Designing a minibinder for a bacterial globin-sensor domain

The starting design is a 78-residue helical minibinder that rests mainly on its second helix, against a bacterial globin-sensor domain-containing protein. All structures and reported effects come from computer prediction, not measurement.

Target: MGQDIFAQLVRGISIGKLKTYQIYEGFKVRAHLHKVNTEILRKAVPRFWARLEEGDEDFAKDLAQAVLVSHLDMITAVLDFLGIPHENGFFAKDMDAKPYFTEGWESRVIEKFRSVYPEALLLFYINHLRWEVLGATEAYVSVSPGPA

Starting binder: SRIAREVLRAFRRFLAAMAERGPVERPEFYLYYGAFRGFAERRLAGDPEALRRVLRIIRREAEEFLREREEAARRRRQ

Computed backbone of the complex, before any changes:
Amino acid sequence: MGQDIFAQLVRGISIGKLKTYQIYEGFKVRAHLHKVNTEILRKAVPRFWARLEEGDEDFAKDLAQAVLVSHLDMITAVLDFLGIPHENGFFAKDMDAKPYFTEGWESRVIEKFRSVYPEALLLFYINHLRWEVLGATEAYVSVSPGPA
Amino acid sequence: SRIAREVLRAFRRFLAAMAERGPVERPEFYLYYGAFRGFAERRLAGDPEALRRVLRIIRREAEEFLREREEAARRRRQ
């Protein structure tokens, strides 16, 4: 993922979603979240890139969460494609989603959506599902060559 | 703990997968690392001591991984 794709992910961050899910402690926007807007986030891209380069772990965690909750349209499309029940991208507390992940699901998601969403975003969410829901011990790596 | 060992094994495989992808910039690496940290925090929420230990270990291993890749890149330029 180059800085161009990163800028797209940051510009896609939804202020409304950050407020709804209270993703602000590591993001360091607590008291002023209501003043943050899309234009401020767009201008913040170089600073966000620099904070990641410094290895600011709390920021990295919250930025990763911000990207996920801001792309609920992609998340719901993926879950609908896999036939997995959800409420706006979230599983019911007691639901076991594991049976819905049939063999080869990762490549099918990539094939279905790579023309619609950035492959880096799809891989990011696929690995979230692998770790969070499936308890997988290794990351998924697309066999497709990355764009230059 | 068994869960802590599983999380550490997953992190080391994550590093191996990143190494196989080829060049990765530090900001890109840390975005994925942030996602993994979120996973680790949720998986070990019931064991704060194990979580603290795991987070210390993966931070150290991430820094070592990046240092080694940057050093290797420097050697290839010579």

Along helix 2, binder Pro27 meets target Trp49, Leu52 and Glu53, while binder Leu31 sits among target Phe6, Leu63, Ala64 and Phe124. Binder Phe36 and Phe39 lie against target Trp131, and salt bridges reach target Glu57, Asp58, Lys61 and Glu132. Helices 1 and 3 add smaller contacts.

Each mutant is made from and compared with the current lead, initially the starting design. Substitutions are always in the binder and carry forward only when the mutant becomes the lead.

1. Problem: What does Phe36→Arg do in helix 2? Solution: Predicted affinity decreases sharply. Phenylalanine lies against target Trp131, whereas the mutant has no reliable modelled pose. A flexible, charged side chain is probably a poor replacement for that aromatic contact.

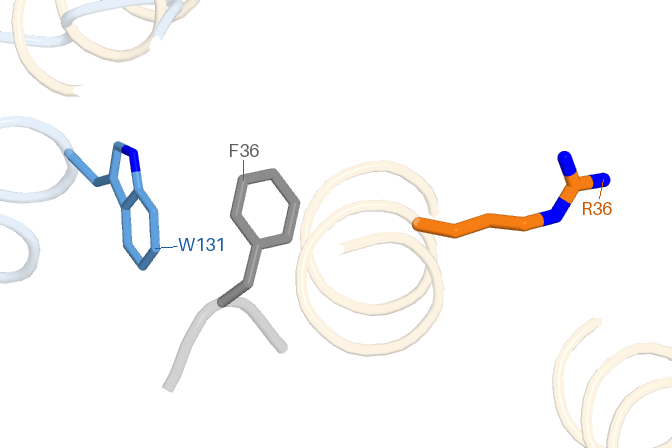
Phe36→Arg near target Trp131, overlaid on the earlier pose, with the old side chain gray, the new one orange and target residues blue. Throughout, dashed lines are the polar contacts of just the one model drawn; only those that persist from model to model count as bonds in the text.

2. Problem: How does Leu31→Val + Arg59→Trp fare? Solution: It is predicted to bind far worse, and cannot be placed confidently. Valine may be too short for the hydrophobic patch around target Phe6 and Phe124, while tryptophan cannot keep helix 3's salt bridge to target Glu57. Either could be responsible.

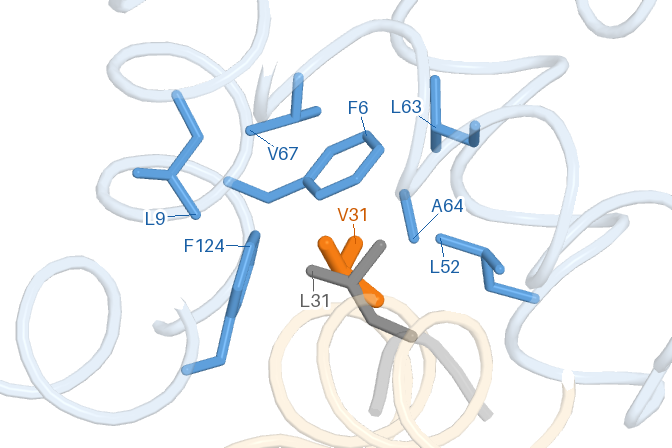
Leu31→Val among target Phe6, Leu63, Ala64 and Phe124.

3. Problem: What follows from Pro27→Met, near the start of helix 2? Solution: Predicted affinity falls steeply, and the pose becomes uncertain. Proline's compact ring fits against target Trp49, Leu52 and Glu53, and its rigidity may help start the helix. Methionine is longer and more flexible.

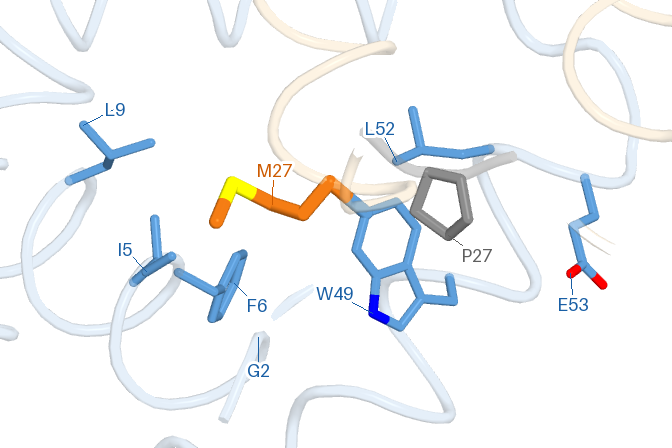
Pro27→Met near target Trp49, Leu52 and Glu53.

4. Problem: What is the effect of Arg26→Tyr + Phe39→Asp? Solution: The mutant is predicted to bind worse. The pose shifts, and Tyr26 touches target Glu53 without arginine's hydrogen bond to its backbone. Asp39 hydrogen-bonds to target His128 but loses Trp131 and brings negative charge near Glu132. Both substitutions plausibly cost something.

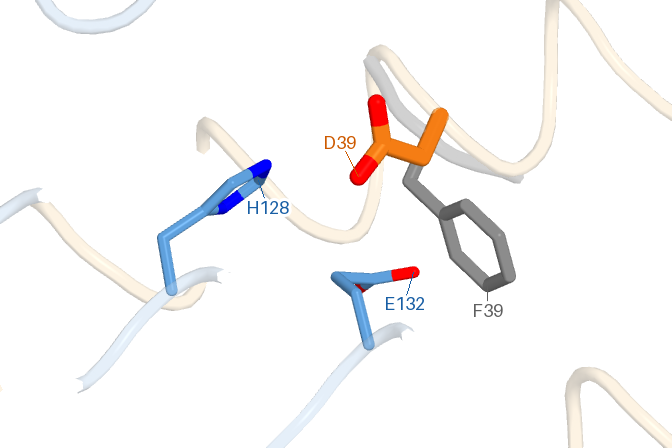
Phe39→Asp near target His128 and Glu132, with the old binder overlaid on the new pose.

5. Problem: How does Phe14→Met + Tyr30→Asn compare? Solution: Predicted affinity increases, making this the current lead. Met14, in helix 1, keeps the contact with target Trp131. Asn30 trades packing against target Leu52 and Gly55 for a hydrogen bond to Leu52's backbone. Binder Leu31 also reaches that leucine, though some polar contacts disappear elsewhere. Neither substitution can be credited alone.

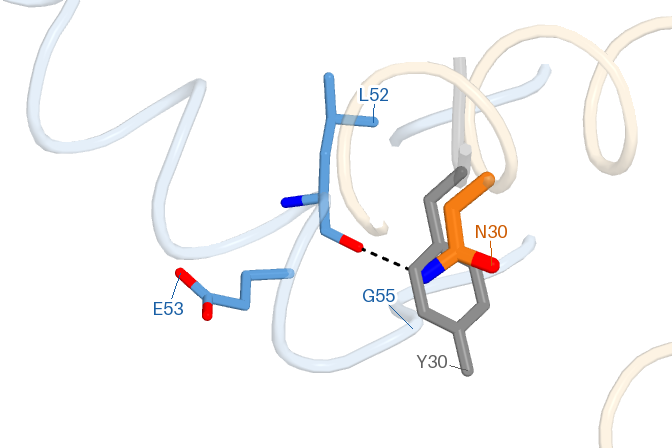
Tyr30→Asn beside target Leu52, Glu53 and Gly55.

6. Problem: What happens with Pro27→Phe + Arg42→Trp? Solution: This mutant is predicted to bind much worse, and no dependable pose emerges. Phenylalanine may crowd proline's site by target Trp49, and tryptophan gives up the salt bridge to target Glu132.

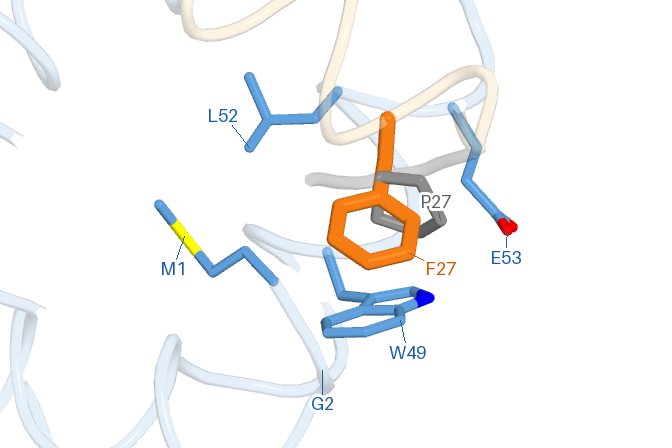
Pro27→Phe near target Trp49, Leu52 and Glu53.

7. Problem: What does Phe39→Asn do by itself? Solution: Predicted affinity decreases. Asn39 still touches target Glu132 but loses Trp131; the pose shifts, and binder Tyr33 loses its hydrogen bond to target Glu57. Since asparagine is neutral, the lost ring may matter in mutant 4 too, beyond any charge repulsion.

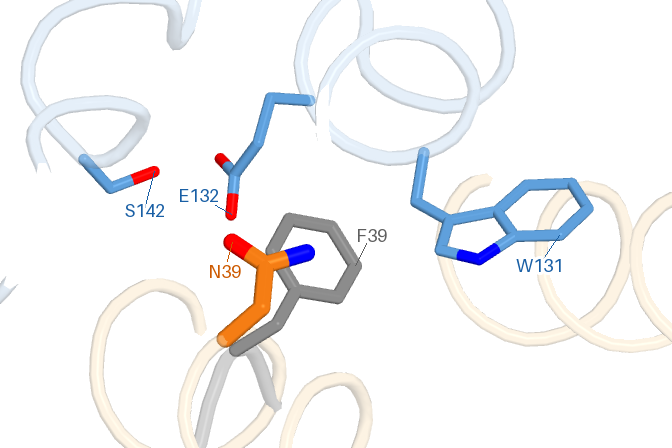
Phe39→Asn near target Trp131, Glu132 and Ser142.

8. Problem: How does Arg21→Glu + Asn30→Tyr fare? Solution: It is predicted to bind better and becomes the current lead. In helix 1, arginine only grazes target Pro145, whereas Glu21 hydrogen-bonds to target Ser142 in a shifted pose. Tyr30 again covers target Leu52 and Gly55, and binder Arg26 regains its hydrogen bond to target Glu53. Both residues at position 30 thus appear in improved mutants, so neither is shown to be superior.

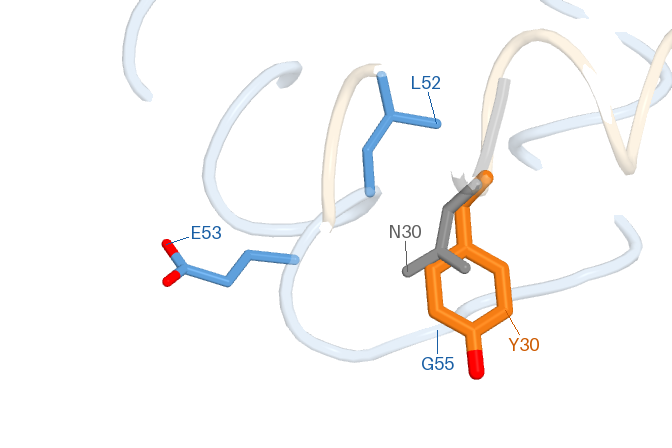
Asn30→Tyr beside target Leu52, Glu53 and Gly55.

9. Problem: What comes of Glu28→Trp, early in helix 2? Solution: Predicted affinity rises, and the substitution joins the current lead. Glutamate contacts only target Met1. Tryptophan hydrogen-bonds to the backbone of target Gly2 and nestles against Ile5, Phe6, Leu9 and Trp49. Covering this hydrophobic patch likely explains the gain, perhaps helped by a new hydrogen bond from binder Tyr32 to target Asn127.

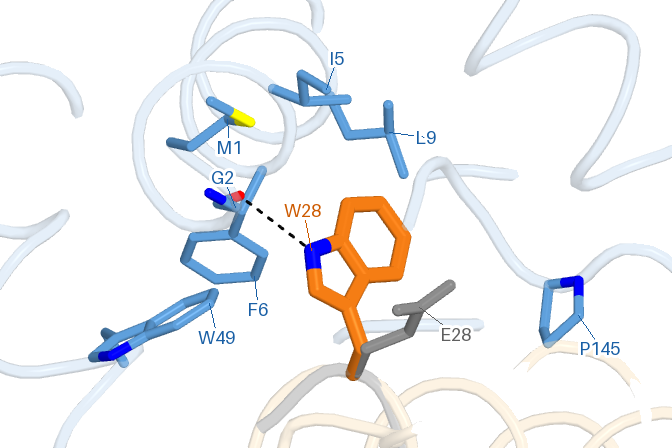
Glu28→Trp among target Met1, Gly2, Ile5, Phe6, Leu9 and Trp49.

10. Problem: What does Pro27→Met do with Trp28 next door? Solution: Again the mutant is predicted to bind far worse, with no trustworthy pose. The neighboring tryptophan apparently cannot make up for losing proline's fit against target Trp49 and Leu52.

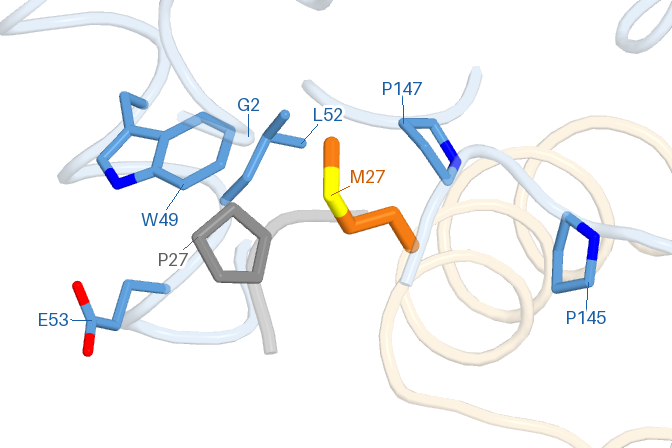
Pro27→Met near target Trp49, Leu52 and Glu53, overlaid on the earlier pose.

11. Problem: How does Tyr33→His + Phe36→Thr compare? Solution: Predicted affinity drops sharply. Both smaller side chains nearly lose their partners, target Glu57 for position 33 and target Trp131 for position 36. This fits a need for phenylalanine at 36, as in mutant 1, though histidine may share the blame.

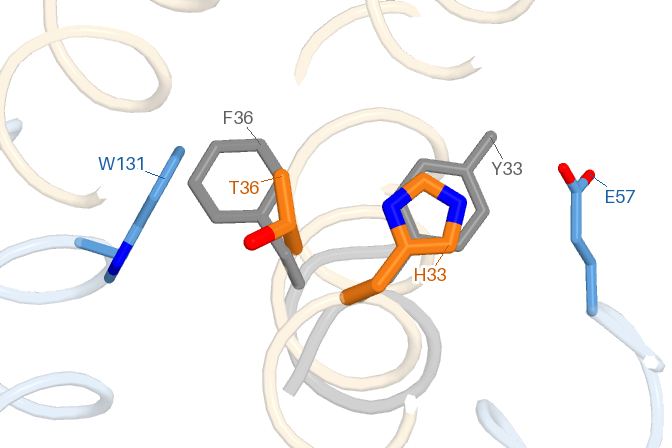
Tyr33→His + Phe36→Thr with target Glu57 and Trp131.

12. Problem: What is the effect of Pro27→Lys + Gly38→Tyr? Solution: The pair is predicted to bind much worse. Lys27 forms a salt bridge with target Glu53 but loses Leu52, and binder Trp28 loses its hydrogen bond. Tyr38 reaches target Lys61, Gln65 and Leu68, where glycine makes almost no contact. Disruption around position 27 may outweigh these additions.

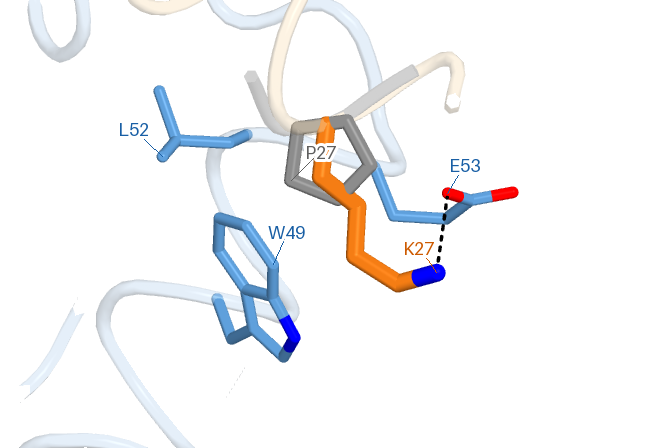
Pro27→Lys beside target Trp49, Leu52 and Glu53.

13. Problem: What happens with Met18→Ile + Arg59→Ala? Solution: Predicted affinity goes down. Ile18 gives helix 1 a contact with target Val143 that methionine lacks, but Ala59 is too short and uncharged to pair with target Glu57. The missing salt bridge is the likelier cause.

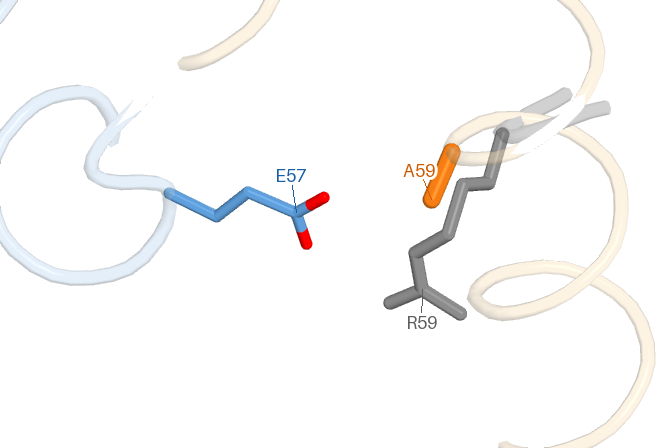
Arg59→Ala near target Glu57.

14. Problem: How does Glu6→His + Pro27→Met fare? Solution: It is predicted to bind far worse. In helix 1, His6 only brushes target Gly135, which glutamate rests against. Met27 reaches target Phe6 but leaves Glu53, while binder Trp28 loses target Trp49 and its hydrogen bond, and binder Leu31 loses target Phe6. Methionine seems to unsettle its neighbors.

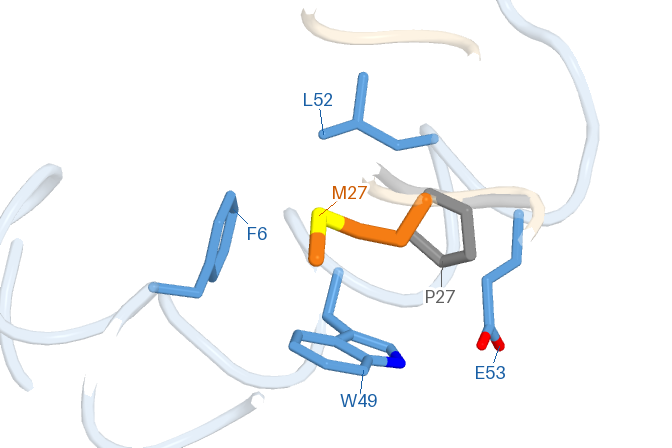
Pro27→Met among target Phe6, Trp49, Leu52 and Glu53.

15. Problem: What follows from Phe39→Val + Glu41→Trp? Solution: Predicted affinity decreases greatly, and the binder cannot be positioned reliably. Valine is hydrophobic but may be too small to reach target Trp131, and tryptophan removes the charge that pairs with target Lys61. Their shares cannot be separated.

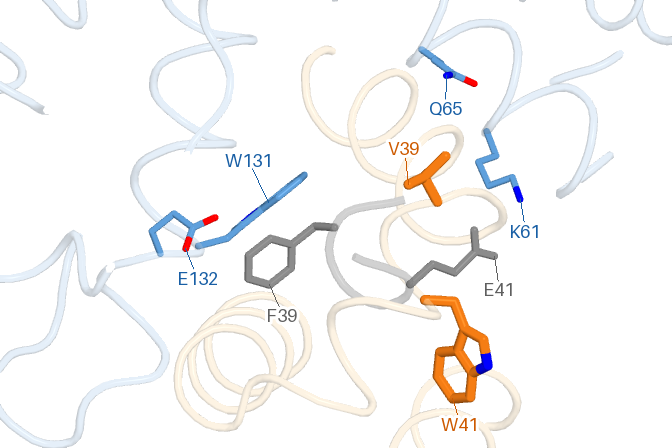
Phe39→Val + Glu41→Trp near target Lys61, Trp131 and Glu132, overlaid on the earlier pose.

16. Problem: How does Tyr32→Leu + Gly38→Ser compare? Solution: This mutant is predicted to bind worse. Leu32 still touches target Phe124 and Asn127 but lacks tyrosine's hydroxyl for bonding to the asparagine. Ser38 gains a hydrogen bond to target Gln65, while binder Glu41 stops packing against target Lys61. The new bond apparently does not repay the losses.

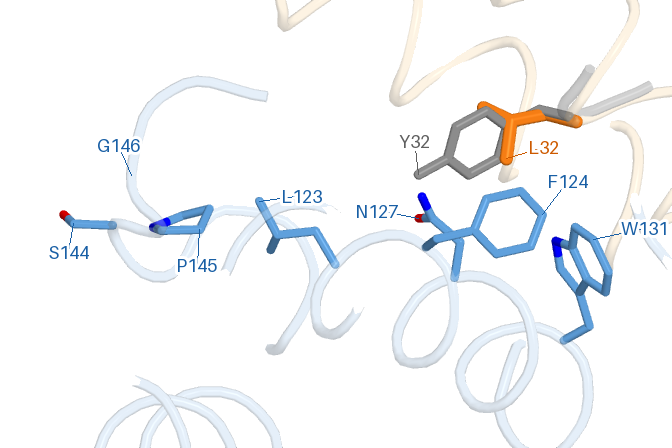
Tyr32→Leu near target Phe124, Asn127 and Trp131.

17. Problem: What does Ala35→Lys do, midway along helix 2? Solution: A large decrease in affinity is predicted. Lysine keeps alanine's contacts with target Phe124 and Trp131 and adds Ala64, Leu68 and His128. However, it puts a long, charged side chain in a largely hydrophobic site without a salt bridge, which probably costs more than the contacts return.

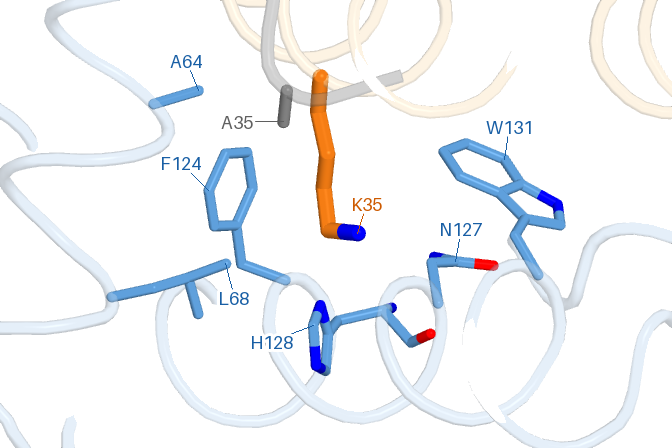
Ala35→Lys among target Ala64, Leu68, Phe124, His128 and Trp131.

The best design is mutant 9, which differs from the start by Phe14→Met + Arg21→Glu + Glu28→Trp. It has a confidently modelled interface and is predicted to bind far better than the starting design.

Final binder: SRIAREVLRAFRRMLAAMAEEGPVERPWFYLYYGAFRGFAERRLAGDPEALRRVLRIIRREAEEFLREREEAARRRRQ

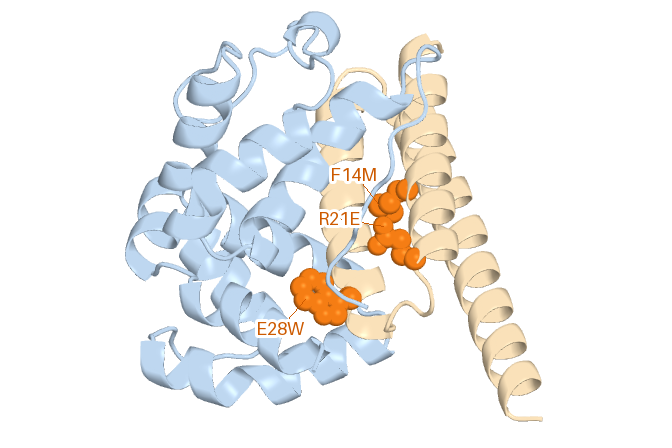
The final complex, with the target pale blue, the binder pale orange and side chains that differ from the start as orange spheres.

Against this target, the predictions favor a closely fitted, hydrophobic face on helix 2. Single substitutions support Pro27 against target Trp49 and Leu52, Trp28 on the patch around target Phe6, a small Ala35 by target Phe124, and aromatic Phe36 and Phe39 at target Trp131. Paired substitutions suggest, less firmly, keeping Leu31 in the hydrophobic center, Tyr32 bonded to target Asn127, and the salt bridges from Glu41, Arg42 and Arg59 to target Lys61, Glu132 and Glu57, respectively. Position 30 accepts tyrosine or asparagine. The predictions disfavor replacing Pro27, putting charge at 35 or 36, shrinking the rings that meet target Trp131, and adding contacts at the expense of a good fit.